# Designing an antibody Fv against a multiubiquitin domain-containing protein from unclassified Hydrogenophaga

Target sequence: MTAENTSAAKDSDRKQVYKITIDKVHFDVLQPLISGAALLQLAGKVPVDQFGVYIKRKGAQPERIGLDEDVDLREPGVEHFVTLPLDQTEG

Starting Fv, numbered sequentially along each chain: VH: DVKLVESGGGLVKPGGSLKLSCAASGFTFSVFVMSWVRQTPEKRLEWVAIINQDGDNKYYSDSVKGRFTISRDNAKNTLYLQMSSLKSEDTAMYYCTRQQPPRGTGSGLDYWGQGTSVTVSS VL: DIQMTQSPASLSASVGETVTITCRASGNIINFLAWYQQKQGKSPQLLVYNANFLADGVPSRFSGSGSGTQYSLKINSLQPEDFGSYYCQHSLSSPWTFGGGTKLEIK

Predicted complex (target, then binder):
Amino acid sequence: MTAENTSAAKDSDRKQVYKITIDKVHFDVLQPLISGAALLQLAGKVPVDQFGVYIKRKGAQPERIGLDEDVDLREPGVEHFVTLPLDQTEG
Amino acid sequence: DVKLVESGGGLVKPGGSLKLSCAASGFTFSVFVMSWVRQTPEKRLEWVAIINQDGDNKYYSDSVKGRFTISRDNAKNTLYLQMSSLKSEDTAMYYCTRQQPPRGTGSGLDYWGQGTSVTVSS
Amino acid sequence: DIQMTQSPASLSASVGETVTITCRASGNIINFLAWYQQKQGKSPQLLVYNANFLADGVPSRFSGSGSGTQYSLKINSLQPEDFGSYYCQHSLSSPWTFGGGTKLEIK
Repeated sequence: MTAENTSAAKDSDRKQVYKITIDKVHFDVLQPLISGAALLQLAGKVPVDQFGVYIKRKGAQPERIGLDEDVDLREPGVEHFVTLPLDQTEG
Repeated sequence: DVKLVESGGGLVKPGGSLKLSCAASGFTFSVFVMSWVRQTPEKRLEWVAIINQDGDNKYYSDSVKGRFTISRDNAKNTLYLQMSSLKSEDTAMYYCTRQQPPRGTGSGLDYWGQGTSVTVSS
Repeated sequence: DIQMTQSPASLSASVGETVTITCRASGNIINFLAWYQQKQGKSPQLLVYNANFLADGVPSRFSGSGSGTQYSLKINSLQPEDFGSYYCQHSLSSPWTFGGGTKLEIK
């Protein structure tokens, strides 16, 4: 199930769909830039200040994305994200 | 057409209880974060509670924590707010709201119901 | 808690004028800010999200701006349907708080 509601957008000038996962759940994103906060909102991790979101790249430790930090979904390796509650910070 | 219809408001004495309902239609209810926002007689808007798509994350304002419970039934497309230990300061119009899906940016509350009035008289 | 201070509390203007409403947050809200319009007797409606993006169907005479702790809603060339109340809201941290509102009246 996707939470993107691409039909609700009904905007014919948006032609690119970026496929990502957050906690192994699939989502479609209609714009190339997405913030850490938007990733958390999409995944239902609200209020967003109580969660961290991390990009998971092949062969690397997950890197935290700031709430106002945009990631570019056009870049290779920017597809998989994980979230954690902030009370479970990794050392 | 997205439609949110609240019900269950009324006049109640302090210490009493009410359960508000919000019937949703015109969209896939189960994929949206939902919340309750209230408007006081002084026209101040106050966030009350939020619940995620599956209902496994729920958060409350401090003013209602421990007294109010937000819940949802995705099979019935219905959002609920169980209110107990009501106080005069809970008097307000209660709105069911839908959080806008992100489009690469943050979100606001894109649809609001017409509201249901709660009066706690004393 | 982050508090939103909205100004002015009320404002009178004529059709065709340009007005600006401001909102100040007590801490950095990193553009987690929305603006809502509430016409008399109606529920609020989303105008602006993420500080400067227009919600679907909102006329281009509305614009949001700002960053950090200072945000503004500008309404160019006021129309009769623009009179009503306006609220800002941050959605960064719990609790989500609204500004006190601005009542925009016809002069």

All structures and binding changes here are computed predictions, not measurements.

## Step 1: isoleucine in place of VH Val33, arginine in place of VH Gln99, serine in place of VH Thr105, leucine in place of VL Ile30

Under these mutations, predicted affinity moves downward, so the starting design remains the template, the best design so far. The original VH residues only graze the target around Gln41 and Val46, while VL Ile30 rests on target Leu67 and Asp68. The variant cannot be placed reliably, leaving the cause open.

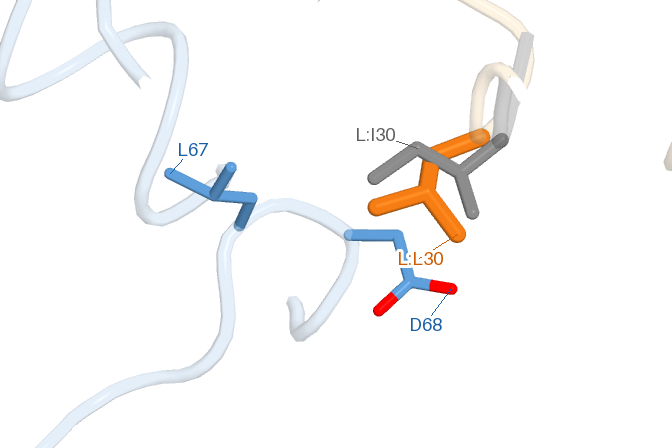
Leucine in place of VL Ile30, overlaid on the earlier pose near Leu67 and Asp68, with the old side chain gray, the new one orange and target residues blue. Each close-up shows one of several predicted models, with close polar atoms joined by dashes; some don't hold up in repeat predictions, and the text doesn't count them.

## Step 2: phenylalanine in place of VH Gln99

Introducing phenylalanine here greatly raises predicted affinity, and this variant becomes the template. The glutamine only brushes target Gln41 and Val46, whereas the ring packs against Val46. A nonpolar face probably suits that valine better than a polar amide does. The Fv also shifts, gaining a backbone-to-backbone hydrogen bond between VL Leu92 and target Val48.

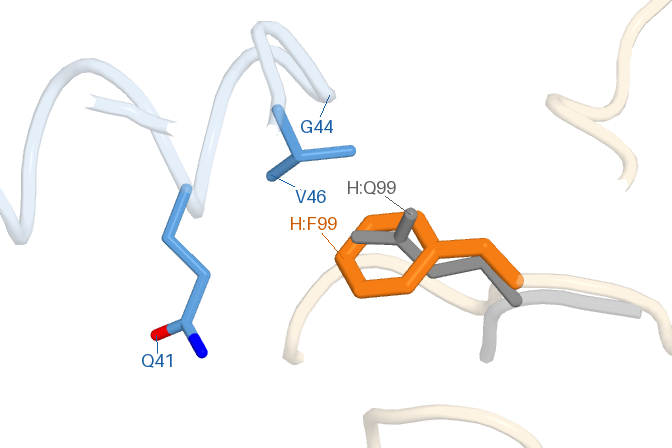
Phenylalanine in place of VH Gln99 near target Gln41, Gly44 and Val46, with the old binder overlaid on the new pose.

## Step 3: leucine in place of VH Arg103, leucine in place of VL Ile30, tryptophan in place of VL Phe32, threonine in place of VL Ser93

This set is expected to lower affinity sharply and is dropped. VL Trp32 adds target Ala38 and Val48 to the phenylalanine's contacts with Ala37 and Gln41. VL positions 30 and 93 keep their partners, and VH 103 stays marginal. However, the Fv moves, and VL Leu92 loses both its packing and its hydrogen bond with target Val48. The larger ring may be displacing it.

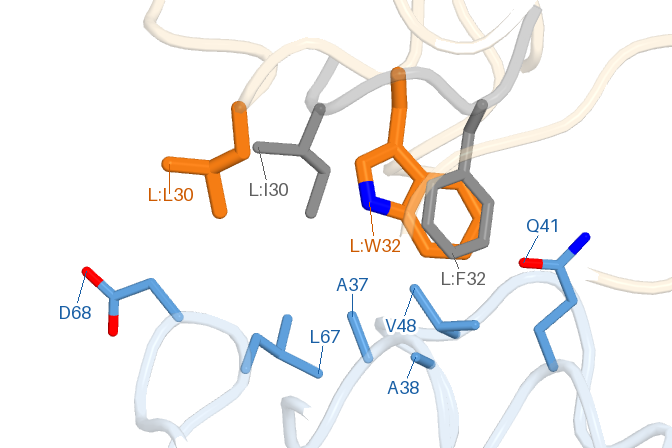
Tryptophan in place of VL Phe32 and leucine in place of VL Ile30, with target Ala37, Gln41, Val48 and Asp68.

## Step 4: tryptophan in place of VH Tyr59, leucine in place of VH Phe99, asparagine in place of VL Phe32, arginine in place of VL Phe53

These four mutations give a much worse predicted binder, and the template stands. In the template, VH Tyr59 lies against target Pro47, Gln50 and Phe51, VH Phe99 against Val46, and VL Phe32 against Ala37 and Gln41. VL Phe53 has no steady partner. Changing several packed rings at once may be too disruptive, though no trustworthy pose emerges to confirm it.

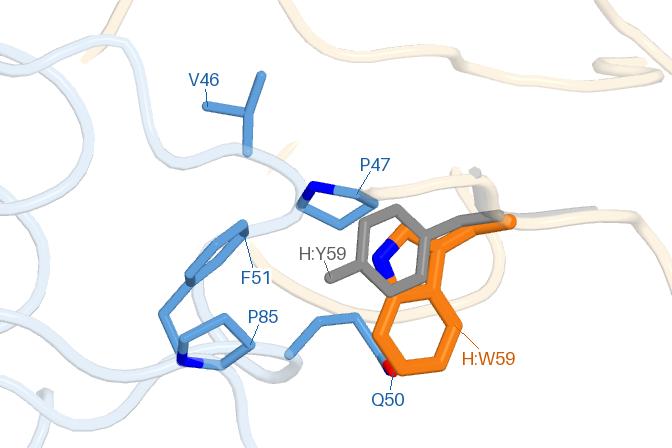
Tryptophan in place of VH Tyr59, overlaid on the earlier pose near target Pro47, Gln50 and Phe51.

## Step 5: arginine in place of VH Pro101, tyrosine in place of VH Pro102, leucine in place of VH Gly104

With this reworked CDR-H3, predicted affinity improves over the template, and all three mutations carry forward. Where VH Pro101 packs only on target Leu42, arginine reaches Gln41 and Gly44 too and hydrogen-bonds to the Leu42 backbone. Its long side chain is well suited to reaching exposed carbonyls at a helix end.

VH Leu104 packs on target Leu30 and makes a backbone hydrogen bond to Gln31, where glycine had no lasting contact. VH Tyr102 touches less than the proline did. The pose shifts too, so credit belongs to the group.

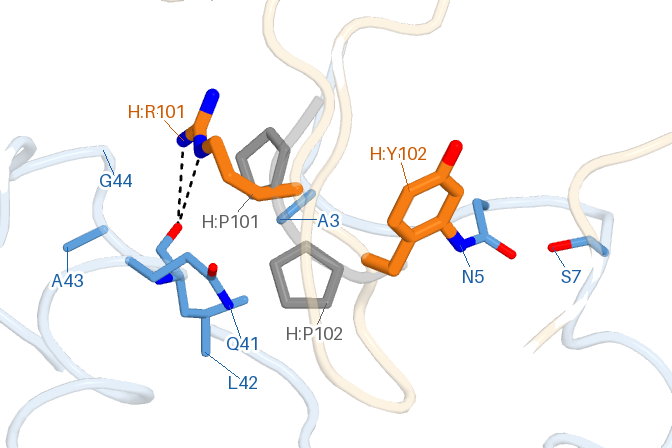
Arginine in place of VH Pro101 and tyrosine in place of VH Pro102 near target Gln41, Leu42 and Gly44, with the old binder overlaid on the new pose.

## Step 6: tyrosine in place of VH Phe32, isoleucine in place of VH Gln53, proline in place of VH Arg101, proline in place of VH Tyr102

Under these mutations, computed affinity falls steeply, and none is kept. Restoring VH Pro101 erases the arginine's packing and its bond to target Leu42, while VH Ile53 cannot make the glutamine's hydrogen bond to the target Ala43 backbone. VH positions 32 and 102 contribute little contact either way. Losing the bonds to this helix end is a plausible cause.

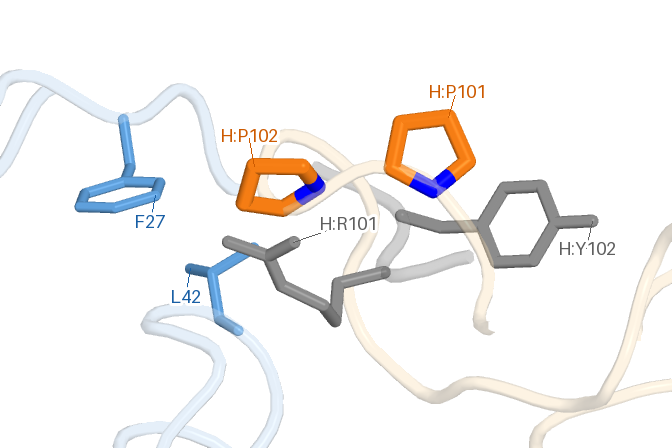
Prolines in place of VH Arg101 and Tyr102 near target Phe27 and Leu42, with the old binder overlaid on the new pose.

## Step 7: alanine in place of VL Leu92

Introducing alanine here greatly lowers predicted affinity, so leucine stays. Leucine packs on target Val48 and bonds to it backbone to backbone; alanine, in a shifted pose, hardly reaches it. Alanine has the same backbone groups, which suggests that leucine's packing holds them in position.

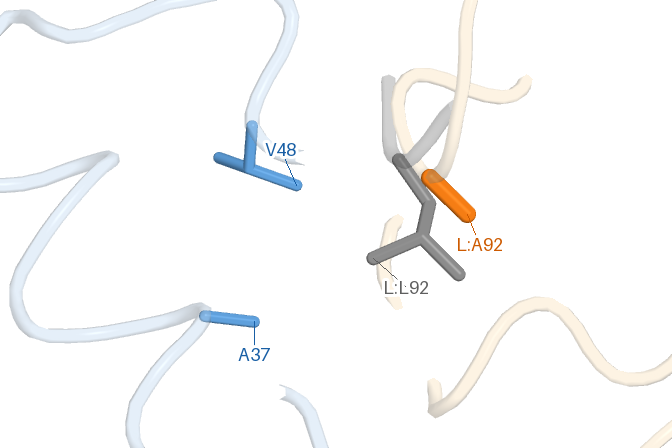
Alanine in place of VL Leu92, with target Ala37 and Val48.

## Step 8: glycine in place of VH Thr105, lysine in place of VL Phe53, alanine in place of VL Leu92

This trio is expected to weaken binding substantially and is set aside. VH 105 remains peripheral and VL 53 stays out of steady contact. VL Ala92 again gives up target Val48, while VL Ile30 slips off Asp68 and VL Phe32 off Gln41. Given step 7, the alanine alone could explain the result.

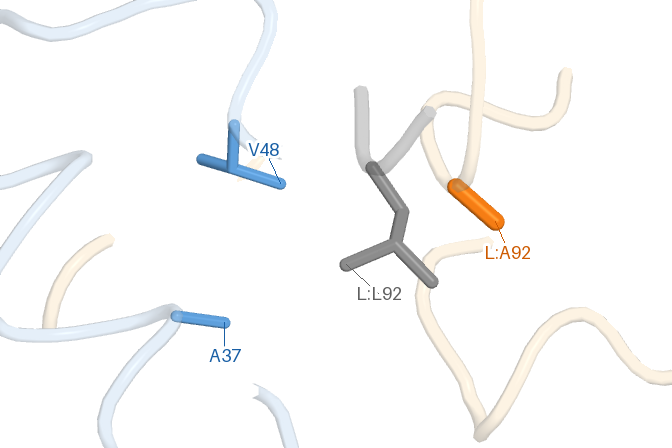
Alanine in place of VL Leu92 in this variant, beside target Ala37 and Val48.

## Step 9: tyrosine in place of VH Phe32, proline in place of VH Tyr102, tyrosine in place of VL Trp96

The prediction is a far worse binder, leaving the template unchanged. VH Pro102 regains packing on target Gln41 and Leu42, and VH 32 still has no steady partner. VL 96 trades target Val46 for Pro47, and VH Asn57 and Tyr59 both leave Phe51. The smaller ring at VL 96 may let the Fv slide, but with contacts both gained and lost, the cause is uncertain.

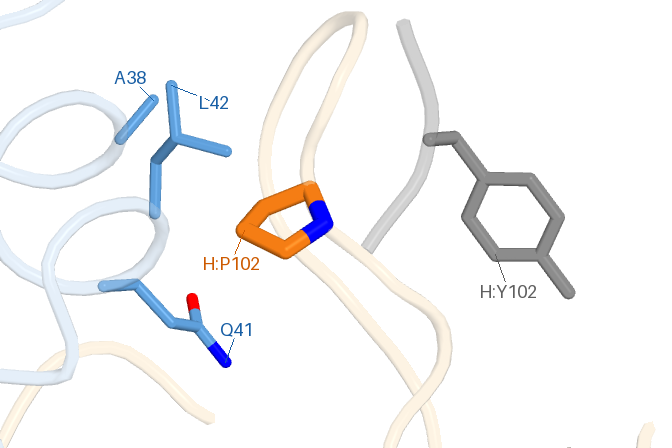
Proline in place of VH Tyr102 near target Ala38, Gln41 and Leu42, with the old binder overlaid on the new pose.

## Step 10: glutamine in place of VH Tyr59, threonine in place of VH Arg103, valine in place of VH Leu104, tyrosine in place of VL Leu92

Modelled affinity is greatly diminished versus the template, which is retained. The replaced residues all have partners: VH Tyr59 around target Phe51, VH Arg103 and Leu104 at target Leu30, and VL Leu92 at Val48. The variant's position is too uncertain to show which change matters.

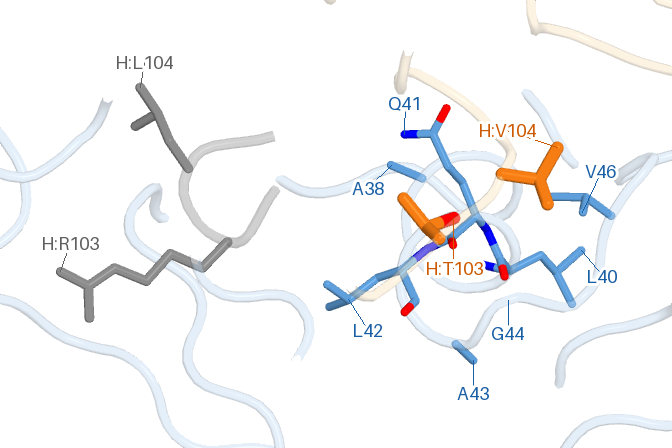
Threonine in place of VH Arg103 and valine in place of VH Leu104, overlaid on the earlier pose near target Ala38, Gln41 and Leu42.

## Step 11: glycine in place of VH Tyr102, serine in place of VL Ala55, glutamine in place of VL Leu92, methionine in place of VL Trp96

Under this combination, predicted affinity drops a long way, and the variant is discarded. VH Tyr102 and VL Ala55 have little or no target contact, but VL Leu92 and Trp96 cover target Val48 and Val46. Polar glutamine and flexible methionine may cover those valines poorly, though there is no dependable pose to check.

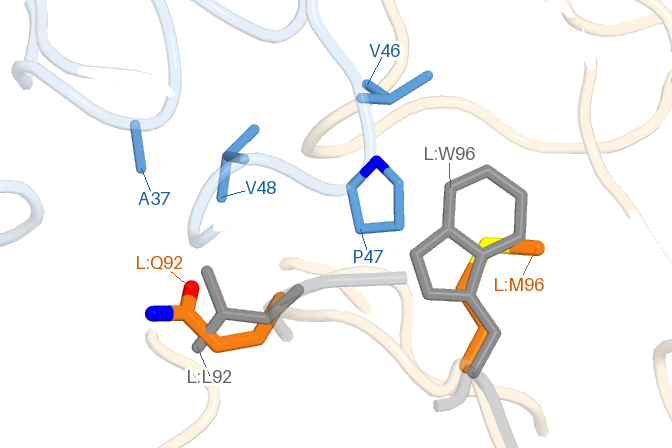
Glutamine in place of VL Leu92 and methionine in place of VL Trp96, overlaid on the earlier pose near target Val46, Pro47 and Val48.

## Step 12: lysine in place of VH Tyr59, valine in place of VH Leu104, phenylalanine in place of VH Thr105, valine in place of VL Ile30

Introducing these mutations markedly lowers computed affinity, so the template holds. Lysine lacks the flat face that VH Tyr59 offers target Pro47 and Phe51. The valines shorten side chains touching target Leu30 and Asp68, and phenylalanine adds bulk near target Gln31. Any could contribute, since the complex is not confidently modelled.

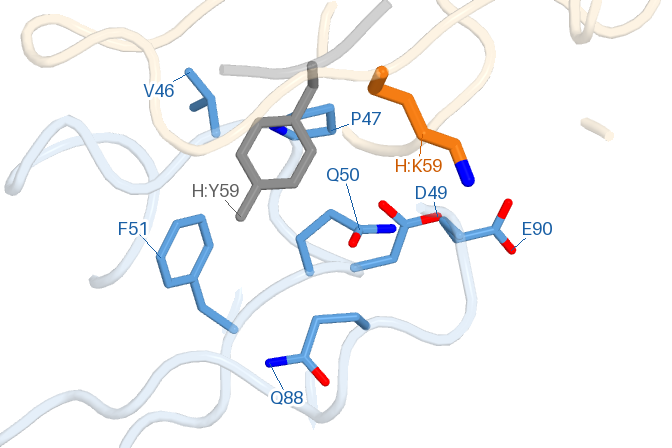
Lysine in place of VH Tyr59, with target Pro47, Asp49, Gln50 and Phe51.

## Step 13: proline in place of VH Val33, proline in place of VH Gln53, arginine in place of VL Ile30, lysine in place of VL Phe53

This set is expected to raise affinity and becomes the template. VH Pro33 adds target Val46 to the valine's contact with Gly44. VH Pro53 exchanges the glutamine's hydrogen bond to target Ala43 for packing on Gly44. Compact, rigid rings plausibly fit well against a glycine, whose backbone is open to close approach.

As the Fv shifts, VH Arg101 picks up a bond to the target Ala43 backbone and VH Asn52 one to the Val46 backbone, while some packing on Gln41 is lost. VL Lys53 reaches target Thr6. VL Arg30 keeps the contact with target Asp68, where its charge may help, though only packing is seen. No mutation's share is isolated.

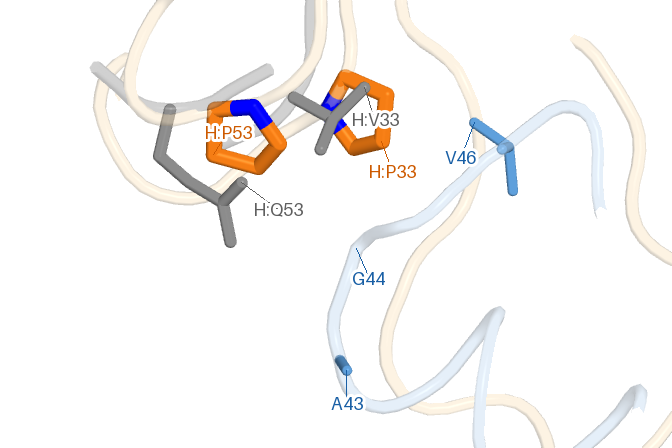
Prolines in place of VH Val33 and Gln53, with target Ala43, Gly44 and Val46.

## Step 14: methionine in place of VL Phe32

Methionine here makes a much worse predicted binder, so phenylalanine stays. The ring sits on target Ala37, whereas methionine moves to Gln41 and Val48. Across the interface, VH Ile50 and Asn52 lose target Val46, and VH Pro53 loses Gly44. With tryptophan and asparagine also appearing in weaker predicted binders, phenylalanine's particular size and shape may be what seats the Fv.

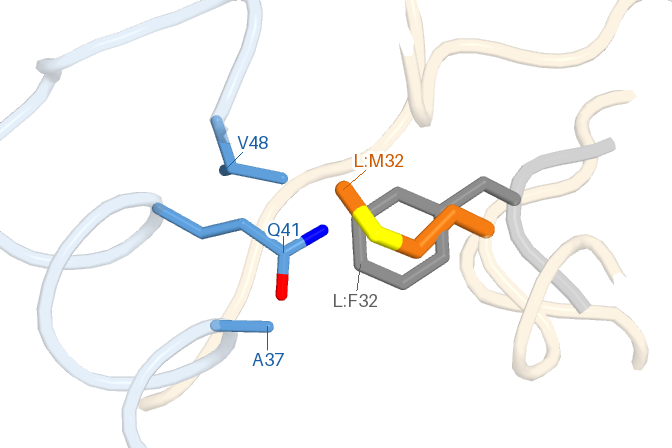
Methionine in place of VL Phe32, with target Ala37, Gln41 and Val48.

## Step 15: tryptophan in place of VH Leu104, histidine in place of VL Arg30, phenylalanine in place of VL Trp96

Predicted affinity is heavily diminished versus the template, and these mutations are dropped. In the template, VH Leu104 fits among target Ala3, Gln31 and Ala38, VL Arg30 meets Asp68, and VL Trp96 covers Val46 and Pro47. Crowding the first site or underfilling the last could be responsible, but the variant's placement is unresolved.

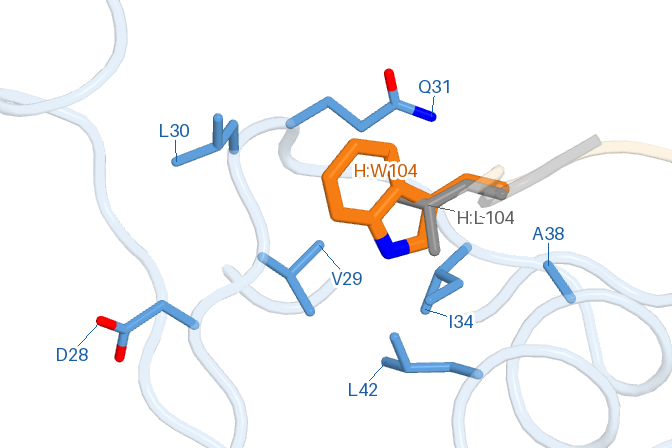
Tryptophan in place of VH Leu104, with target Leu30, Gln31 and Ala38.

## The resulting design

The best design is the step 13 template, with a confidently modelled interface and far better predicted binding than the start. It carries VH Pro33, Pro53, Phe99, Arg101, Tyr102 and Leu104, plus VL Arg30 and Lys53.

Final sequence: VH: DVKLVESGGGLVKPGGSLKLSCAASGFTFSVFPMSWVRQTPEKRLEWVAIINPDGDNKYYSDSVKGRFTISRDNAKNTLYLQMSSLKSEDTAMYYCTRFQRYRLTGSGLDYWGQGTSVTVSS VL: DIQMTQSPASLSASVGETVTITCRASGNIRNFLAWYQQKQGKSPQLLVYNANKLADGVPSRFSGSGSGTQYSLKINSLQPEDFGSYYCQHSLSSPWTFGGGTKLEIK

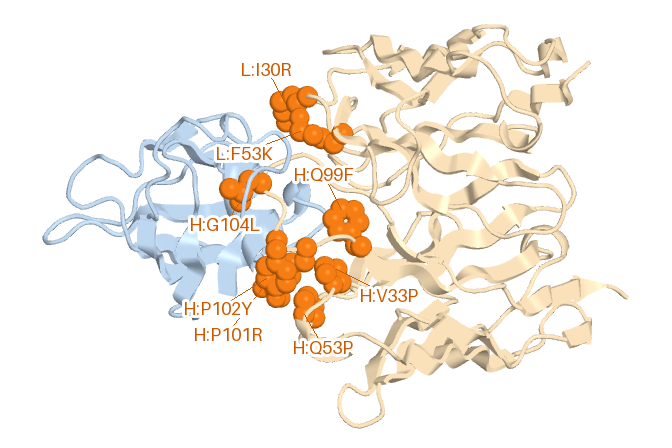
The final complex, with the target pale blue, the binder pale orange and side chains that differ from the start as orange spheres.

## What this target wants

The predictions favor nonpolar cover for target Val46, Pro47 and Phe51, supplied by VH Phe99, Ile50 and Tyr59 and VL Trp96. Single mutations give the firmest support to phenylalanine at VH 99, phenylalanine at VL 32 against target Ala37, and leucine at VL 92, although that leucine's hold on target Val48 is not among the final design's main contacts.

Grouped mutations suggest arginine at VH 101 for the backbone of target Leu42 and Ala43, compact prolines at VH 33 and 53 against Gly44, and leucine at VH 104 beside Gln31. At the edge, basic side chains at VL 30 and 53 appear acceptable.

The predictions argue against trimming VL Leu92 to alanine or replacing VL Phe32 and, less directly, against changing VH Tyr59 or VL Trp96. They also discourage chasing extra contacts at one position when established ones elsewhere are lost.